Nanobody variants against a bacterial thioredoxin-like fold domain-containing protein

The site asks a binder to cover a mostly greasy patch in which a phenylalanine stands out, while also meeting a histidine, a lysine, an asparagine and exposed backbone around its edges. Hydrophobic side chains must fill the surface without crowding it, and polar ones must find partners rather than be buried without any. The target is a thioredoxin-like fold domain-containing protein from bacteria, and the sequence shown may be one domain of it. The binder is a nanobody, a single antibody domain that makes contact mainly through three loops, CDR1, CDR2 and CDR3. Everything here, structures and outcomes alike, is computed by a model and not measured at the bench.

Target sequence: MKIEVLGPGCKRCDQLYDNVKSAILGDEGATGIHLEKINDIHYFAKMGVFMTPGLIINGKTVSAGKVLSVEEIKAKIKENL

Starting nanobody: QVQLQESGGGLVQAGGSLRLSCAASGRLYSDDSMGWFRQAPGTEREFVAAIFVGDGSTYYADSVKGRFTISIDKAKNTVYLQMNSLKPEDTAVYYCAARRGISPYDMPTYWGQGTQVTVSS

This is the structural model for those sequences.
Amino acid sequence: MKIEVLGPGCKRCDQLYDNVKSAILGDEGATGIHLEKINDIHYFAKMGVFMTPGLIINGKTVSAGKVLSVEEIKAKIKENL
Amino acid sequence: QVQLQESGGGLVQAGGSLRLSCAASGRLYSDDSMGWFRQAPGTEREFVAAIFVGDGSTYYADSVKGRFTISIDKAKNTVYLQMNSLKPEDTAVYYCAARRGISPYDMPTYWGQGTQVTVSS
């Protein structure tokens, strides 16, 4: 599973990234998850992320413009297994 | 601050065509992206198409690829969405959006007021 956090490095973008890290660490079976930060304005446009931060799971945009909670991220991960 | 004004919406029969326009106030910069989103009642706003102002690169949602074309006239500060082979499922309010390039601060996205597109079967 590949998870990407899209953003220019703003506070909200960093908070989402930290929340994703916490969601992965809180999942004892999450050894196959690759997490990246992406700061590439062409990729933002490609993924339809006009409001940062963006959250991408396995190449699919699952959220934009929101700082999802740890619980919301766990739910998004489960939905995309 | 950018203000966006959509026009060109309306009622059209399935298989028909419409062209939406989005006039932007102020200057568009090379790092800016312009795009179209749509929202049907009871759904979330959905990405439709985007254009990167600098090099004119275009991107489309899978549901519209091959039918819709985004373009920009930089001299008029206007973005267009040509919609061909329209289907009833394309019925929605269409919103123009502008996103400034990368910033160290969380900057708001600018949205238009929306224009209704209704595709009858």
């Amino acid at each position: 599973m590949k998870i990407e956090v899209l953003g220019p490095g703003c506070k909200r973008c960093d908070q989402l990234y930290d929340n994703v890290k916490s969601a992965i660490l809180g999942d004892e079976g999450a050894t196959g998850i690759h997490l990246e930060k992406i700061n590439d304005i062409h990729y933002f446009a490609k993924m339809g992320v006009f409001m940062t931060p963006g959250l991408i799971i396995n190449g699919k945009t699952v959220s934009a413009g929101k700082v999802l909670s740890v619980e919301e991220i766990k739910a998004k991960i489960k939905e995309n297994l | 601050q950018v203000q966006l004004q959509e026009s060109g919406g309306g009622l059209v029969q399935a298989g028909g065509s419409l062209r939406l326009s989005c006039a932007a106030s102020g200057r568009l910069y090379s790092d800016d992206s312009m795009g179209w989103f749509r929202q049907a009642p009871g759904t979330e706003r959905e990405f439709v198409a985007a254009i990167f102002v600098g090099d004119g690169s275009t991107y489309y949602a899978d549901s519209v690829k091959g039918r819709f074309t985004i373009s920009i006239d930089k001299a008029k500060n206007t973005v267009y969405l040509q919609m061909n082979s329209l289907k009833p499922e394309d019925t929605a309010v269409y919103y123009c959006a502008a996103r400034r390039g990368i910033s160290p601060y969380d900057m708001p996205t600018y949205w238009g007021q929306g224009t209704q597109v209704t595709v009858s079967s």

Numbering runs sequentially along each chain as shown. In the modelled starting complex, Phe50 of the target is the hub: the binder's Ser33, Phe37, Ala50, Ala97, Arg99 and Thr109 all meet it. Phe52 of the binder covers target residues Ile41 and His42, Tyr59 lies against Ala45 and Lys46, and Ile102 reaches Pro8, Asn39 and Ile41. Asp106 of the binder forms a salt bridge with the target's Arg12, and Trp111 rests on Met51. Each candidate below is compared with the reference, meaning the best design up to that point.

1. The first candidate is D55K, in CDR2. In the reference, Asp55 sits at the edge of the interface and only grazes His42 of the target. With D55K applied, binding to the target is presumably much reduced, and the starting design remains the reference. Lys55 has no reliably modelled placement, so its contacts cannot be read. A likely factor is charge: the swap puts a positive group in place of a negative one near His42 and Lys46 of the target.

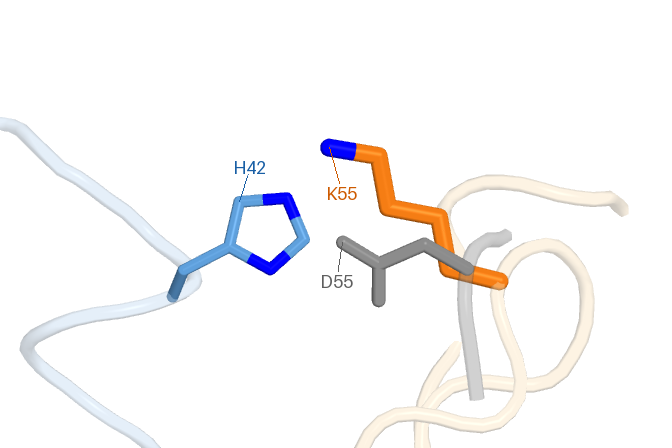
Close-up of D55K with the old side chain in gray, the new one in orange and the target's His42 in blue. The close-ups each come from a single predicted structure, whose polar contacts are dashed; the description keeps to bonds found in a majority of the models.

2. The next candidate, R99K, changes a CDR3 residue. Arg99 lies against the target's Phe50. Here's the takeaway for R99K: predicted binding deteriorates, and the reference is unchanged. The position of Lys99 is too uncertain to assign contacts. Because lysine keeps the positive charge, charge alone probably does not account for what arginine does here.

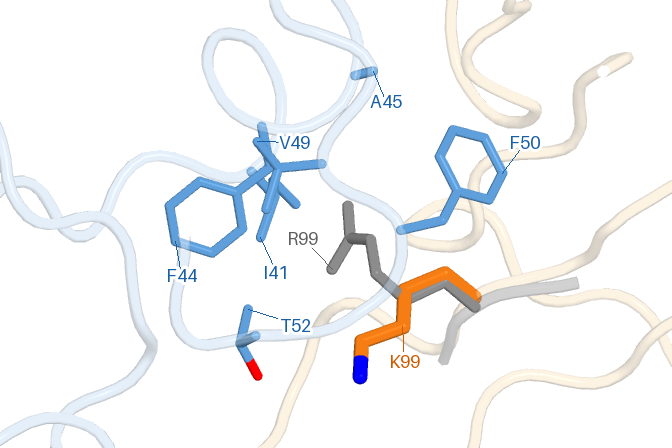
Close-up of R99K with the target's Ile41, Phe44, Ala45, Val49, Phe50 and Thr52.

3. F52I is a CDR2 swap. Phe52 covers both Ile41 and His42 of the target. F52I may render the binder far more potent than the reference at binding the target, by the model's estimate, and this design becomes the new reference. Ile52 keeps its contact with Ile41 but not the one with His42, and the binder's Ile102 gives up Asn39 and Ile41. The contact list shrinks, so it does not explain the large gain. Isoleucine does remain hydrophobic while taking less room, which may suit this spot.

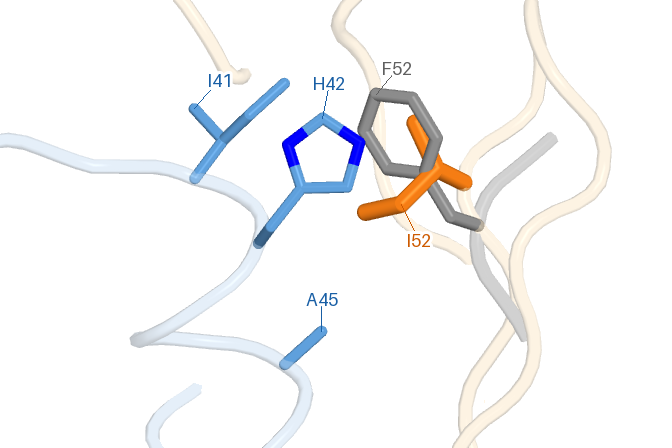
Close-up of F52I with the target's Ile41, His42 and Ala45.

4. A97V, in CDR3, enlarges a small side chain. Ala97 touches Phe50 of the target. If A97V is applied to the binder, predicted binding will stay about flat, so the swap is not carried forward. Val97 touches the same phenylalanine and finds no additional partner. The extra hydrophobic bulk seems to be tolerated without being useful.

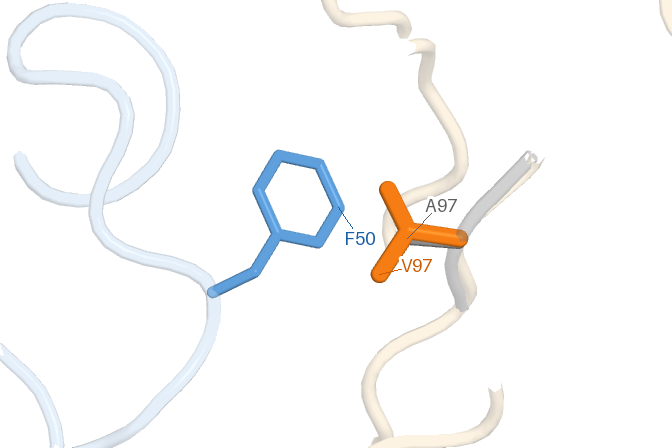
Close-up of A97V with the target's Phe50.

5. S33I replaces a small polar residue of CDR1 with a larger, purely hydrophobic one. Ser33 rests against the target's Phe50. With S33I, the binder may well bind the target less avidly, and the reference stands. Ile33 reaches Ile41 and Ala45 as well as Phe50, and the binder's Arg99 gains a hydrogen bond to the backbone of Phe50. These added contacts do not explain the predicted loss; giving up a polar side chain may be part of the cost.

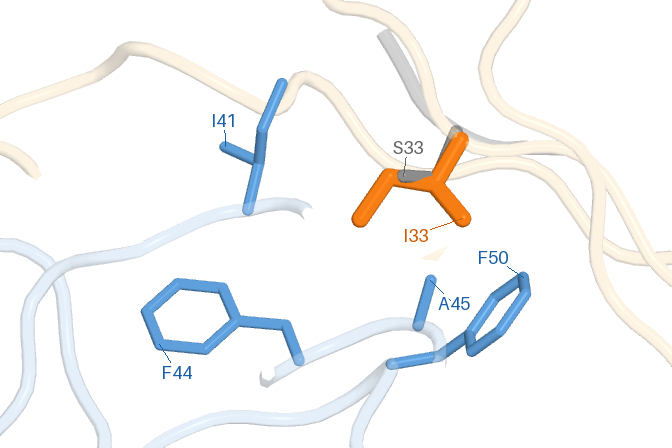
Close-up of S33I with the target's Ile41, Phe44, Ala45 and Phe50.

6. S33R tests the same CDR1 position with a long, charged side chain. The residue replaced is again Ser33, with its single contact to Phe50 of the target. Per the model, S33R probably lowers affinity for the target, and the reference does not change. Arg33 spreads over Phe44, Ala45 and Phe50 and hydrogen-bonds to the backbone of Val49. Ile102 of the binder picks up Ile41, while Arg99 loses Phe44. Placing a charge over this hydrophobic surface may cost more than the new contacts return.

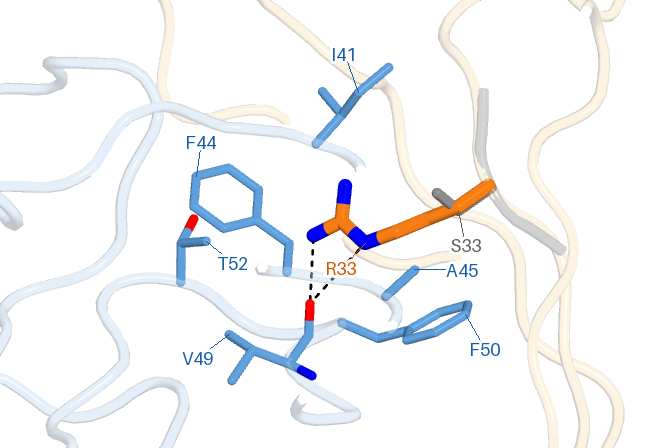
Close-up of S33R with the target's Ile41, Phe44, Ala45, Val49, Phe50 and Thr52.

7. D31G removes a side chain from CDR1. Asp31 leans on Ile41 of the target. With D31G applied, binding to the target is presumably maintained at about the same level, and the reference is kept. Gly31 only skims Ile41. An acidic group has little to offer an isoleucine, which may be why its removal matters so little.

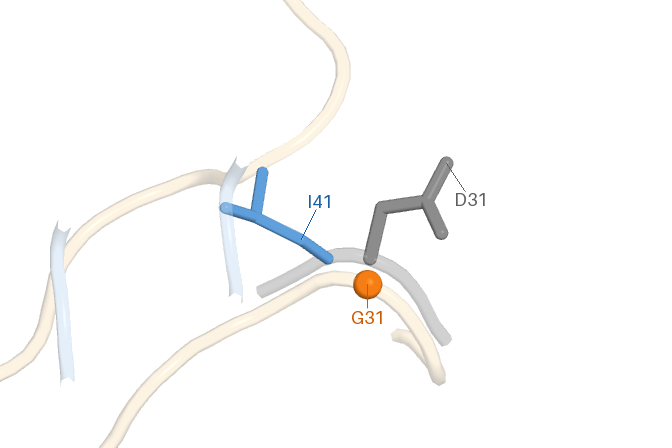
Close-up of D31G with the target's Ile41.

8. R99Y returns to CDR3, this time with an aromatic replacement. In the current reference, Arg99 touches both Phe44 and Phe50 of the target. Here's the takeaway for R99Y: predicted binding deteriorates sharply, and the reference holds its place. Tyr99 is not placed with confidence, so there are no contacts to interpret. The rigid aromatic ring may be hard to fit where a flexible chain was.

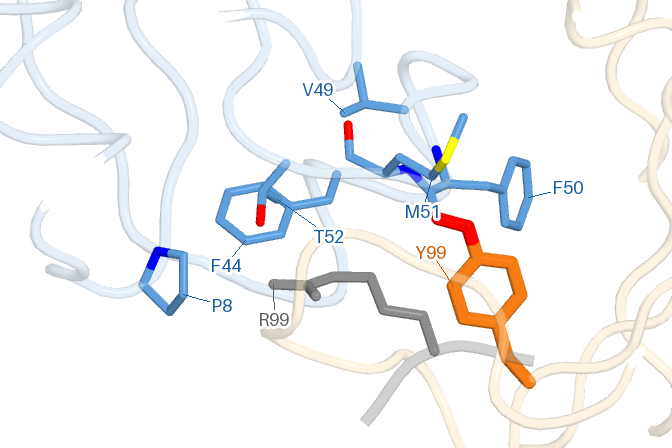
Close-up of R99Y with the target's Pro8, Phe44, Val49, Phe50, Met51 and Thr52.

9. Y59P alters the CDR2 residue that spans His42, Ala45 and Lys46 of the target. Y59P may render the binder far less potent than the reference at binding the target, according to the prediction, so Tyr59 is retained. Pro59 still meets Ala45 and Lys46 but not His42, and the binder's Ala50 loses its contact with Ala45. The likely cost is the broad aromatic surface, which the smaller proline cannot supply.

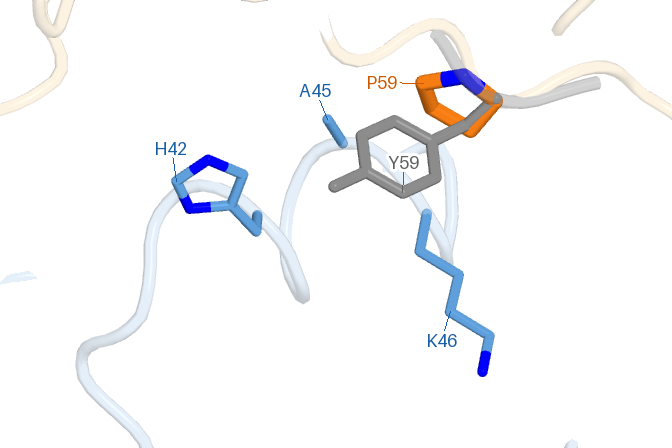
Close-up of Y59P with the target's His42, Ala45 and Lys46.

10. G101R puts a long, charged side chain where CDR3 has none. Gly101 comes only marginally close to Ile41 of the target. If G101R is applied to the binder, predicted binding will go up, and the variant becomes the new reference. Arg101 itself makes only light contact with Pro8, Asn39 and Ile41. More changes around it: Arg99 hydrogen-bonds to the backbone of Ile41 and Val49, and Tyr105 settles against Gly9. The benefit may therefore come partly from the neighbouring CDR3 residues.

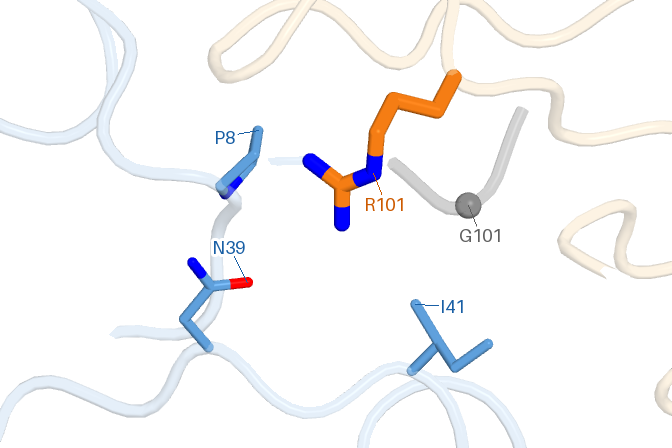
Close-up of G101R, the old binder laid onto the new pose, with the target's Pro8, Asn39 and Ile41.

11. S33I is tried again, now on the reference that carries F52I and G101R. Ser33 still touches only Phe50 of the target. With S33I, the binder may well bind the target much less avidly, and the reference remains as it was. Ile33 contacts Ile41, Phe44, Ala45 and Phe50. Arg99 of the binder exchanges its hydrogen bonds to the backbone of Ile41 and Val49 for bonds to Thr52 and the backbone of Phe50, and it leaves Phe44. That disturbance of Arg99 may contribute to the predicted loss.

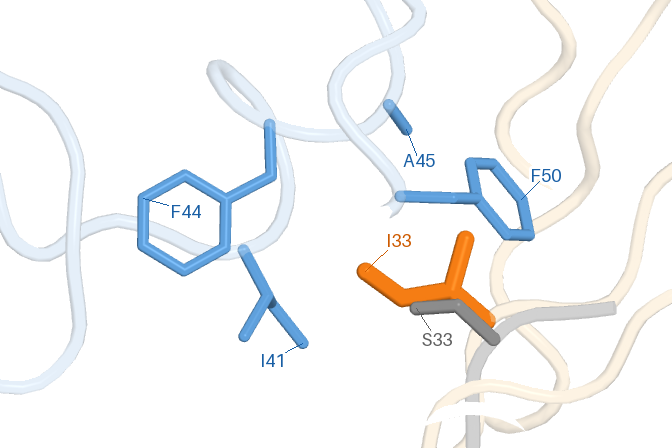
Close-up of S33I on the later reference, with the target's Ile41, Phe44, Ala45 and Phe50.

12. R99L exchanges the charged CDR3 residue for a hydrophobic one. Arg99 has hydrogen bonds to the backbone of Ile41 and Val49 and lies against Phe44 and Phe50 of the target. Per the model, R99L probably boosts affinity for the target, and the design becomes the new reference. Leu99 keeps only Phe50. Elsewhere, Arg101 gains a hydrogen bond to Asn39 and Met107 loses Ile41. A flexible, uncharged side chain is a natural match for phenylalanine, which may outweigh the lost hydrogen bonds.

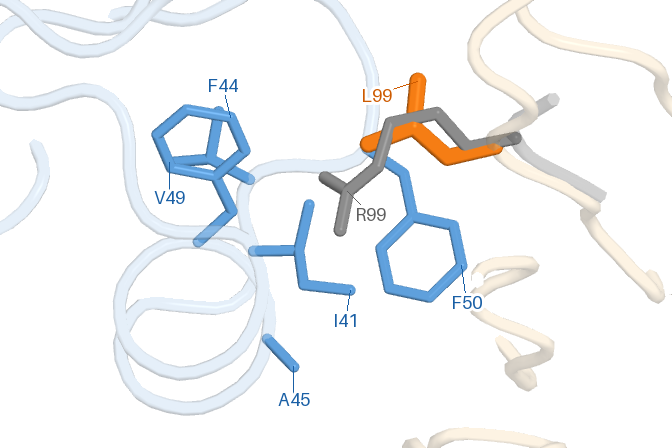
Close-up of R99L with the target's Ile41, Phe44, Ala45, Val49 and Phe50.

13. G35S adds a small polar side chain at the end of CDR1. Gly35 passes close to the target's Phe50 with only marginal contact. With G35S applied, binding to the target is presumably much reduced, and the reference is retained. Ser35 has no lasting contact with the target, and Ala97 of the binder loses Phe50. Even a small side chain may take up space that the surrounding residues need.

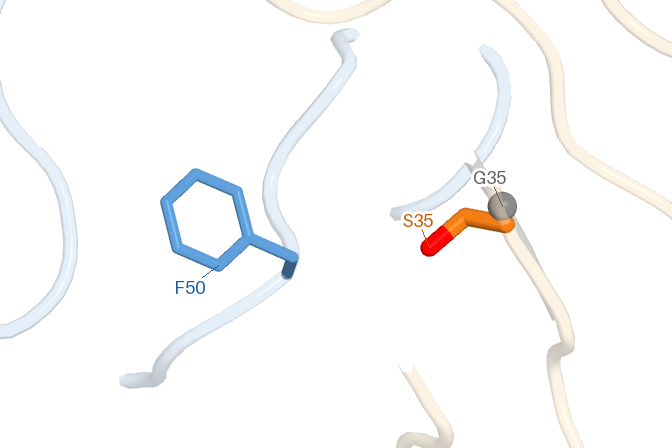
Close-up of G35S with the target's Phe50.

14. Y105Q replaces an aromatic CDR3 residue with a polar one. Tyr105 lies against Gly9 of the target. Here's the takeaway for Y105Q: predicted binding holds roughly steady, and the reference is not replaced. Gln105 covers the same glycine. With no side chain on Gly9 to engage, an aromatic ring probably has no particular advantage here.

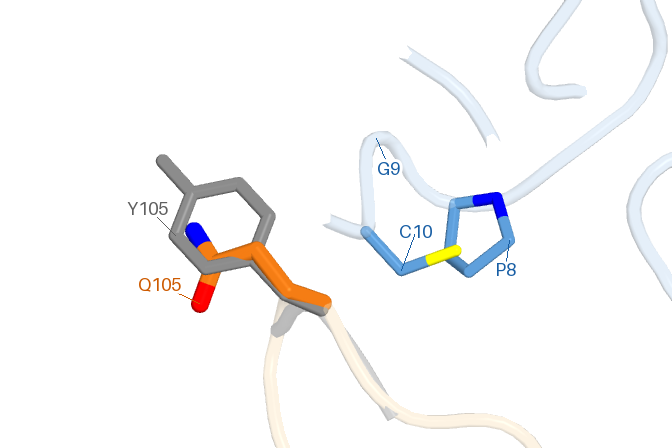
Close-up of Y105Q with the target's Pro8, Gly9 and Cys10.

15. S33Q brings a longer side chain to CDR1 that is polar but uncharged. Ser33 has its usual contact with the target's Phe50. S33Q may render the binder about as potent as the reference at binding the target, in the model's view, and the swap is not adopted. Gln33 reaches Phe44, Ala45 and Phe50 and hydrogen-bonds to the backbone of Ala45 and Val49. The binder's Phe47 gains Phe50, and Ile52 gains Ala45. A neutral polar side chain seems acceptable here, though the many new contacts bring no predicted benefit.

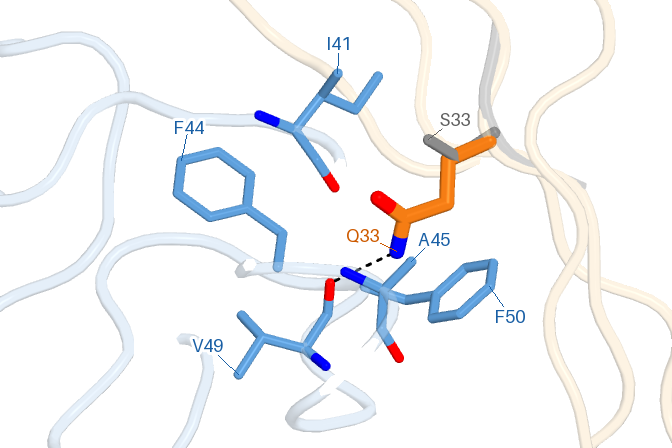
Close-up of S33Q with the target's Ile41, Phe44, Ala45, Val49 and Phe50.

16. L99Y tests tyrosine in CDR3 again, this time in place of leucine. Leu99 touches Phe50 of the target. If L99Y is applied to the binder, predicted binding will go down by a wide margin, and Leu99 stays in the reference. Tyr99 contacts Phe44, Phe50 and Thr52, with a hydrogen bond to Thr52. The contacts alone would suggest a better fit, so they do not explain the result; the bulk of the ring is a possible cause.

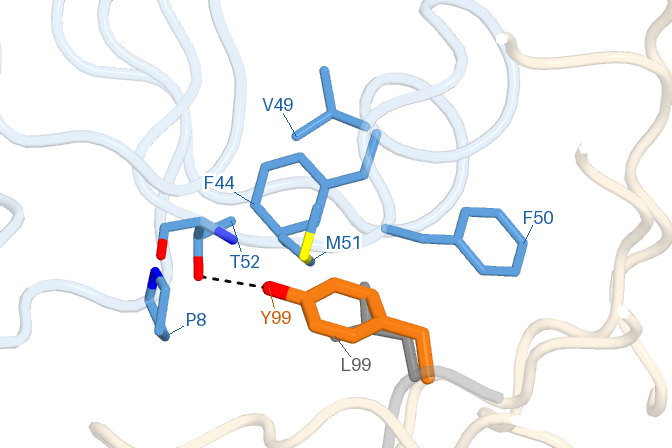
Close-up of L99Y with the target's Pro8, Phe44, Val49, Phe50, Met51 and Thr52.

17. A50F places a large aromatic side chain in CDR2. Ala50 fits against Ala45 and Phe50 of the target. With A50F, the binder may well bind the target far less avidly, and the reference is unchanged. Phe50 of the binder cannot be placed reliably in the model. The likeliest problem is size, since the ring needs much more room than a methyl group.

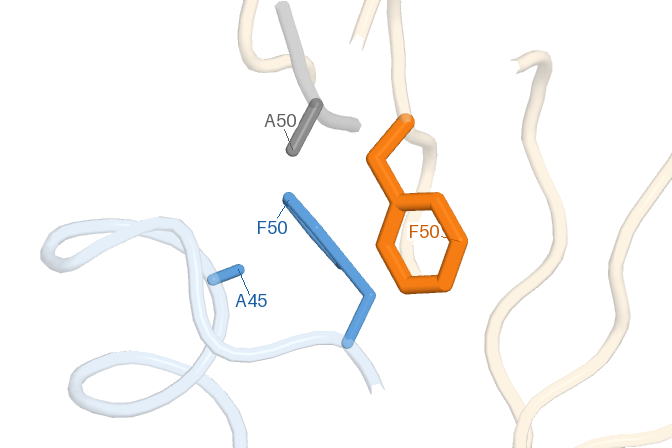
Close-up of A50F with the target's Ala45 and Phe50.

18. R101Y removes the charge introduced earlier in CDR3. Arg101 hydrogen-bonds to the target's Asn39. Per the model, R101Y probably lowers affinity for the target by a large amount, and the reference keeps Arg101. Tyr101 loses that bond and has only slight contact with Ile41. Asp31 of the binder moves against Ile41, and the backbone of Pro104 bonds to that of Gly9, but neither makes up the difference. The lost polar contact with Asn39 may be part of the reason.

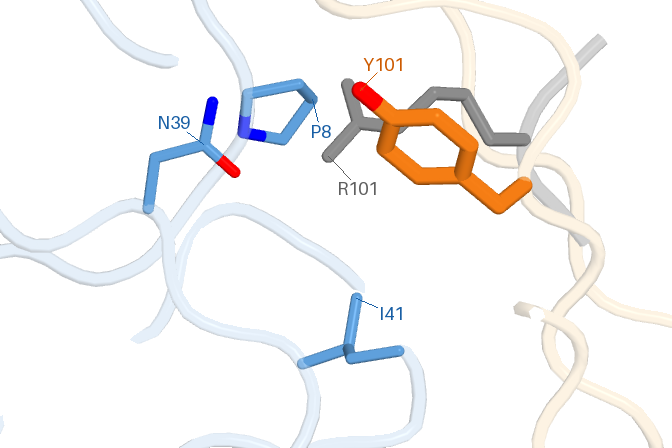
Close-up of R101Y with the target's Pro8, Asn39 and Ile41.

The best design overall is the last reference, which carries F52I, G101R and R99L. It is predicted to bind far better than the starting nanobody, and its interface is modelled with confidence. Phe50 of the target is still the hub, met by Ser33, Phe37, Ala50, Ala97, Leu99 and Thr109 of the binder. Asp55 now hydrogen-bonds to His42, and Arg101 to Asn39.

Final nanobody: QVQLQESGGGLVQAGGSLRLSCAASGRLYSDDSMGWFRQAPGTEREFVAAIIVGDGSTYYADSVKGRFTISIDKAKNTVYLQMNSLKPEDTAVYYCAALRRISPYDMPTYWGQGTQVTVSS

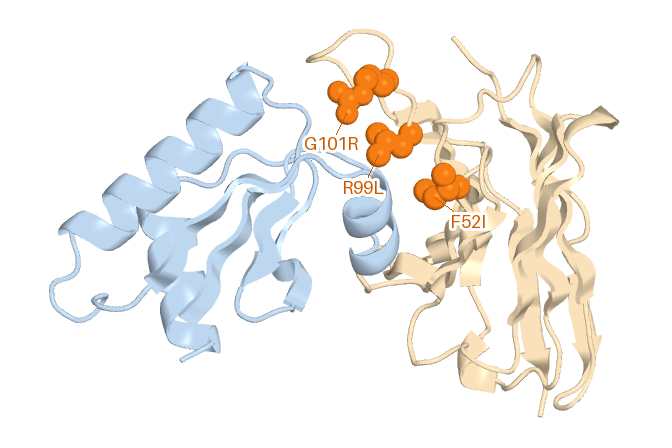
The whole final complex, with the target in pale blue, the binder in pale orange and the side chains that differ from the start as orange spheres.

What the predictions favor is a compact, mostly hydrophobic center with selected polar contacts at its edges. Around the target's Phe50, the binder does best with small residues at 35 and 50: glycine and alanine are kept, and the larger replacements tried there are predicted to be costly. Position 97 accepts alanine or valine. Position 99 favors leucine; arginine is workable, lysine is worse than arginine, and tyrosine fares badly in place of either arginine or leucine. Position 33 suits serine or glutamine, while isoleucine and arginine are both disfavored.

Toward the target's Ile41 and His42, isoleucine at 52 is strongly preferred to phenylalanine, although the contacts do not show why. Tyrosine at 59 is worth keeping over proline, as is an acidic residue over lysine at 55. Arginine at 101 is favored over both glycine and tyrosine, probably through its own reach and its effect on the rest of CDR3. Positions 31 and 105 appear more forgiving in the single swap tried at each. The broader caution is that more contacts do not guarantee a better prediction: isoleucine at 33 and tyrosine at 99 both add them and still lose ground.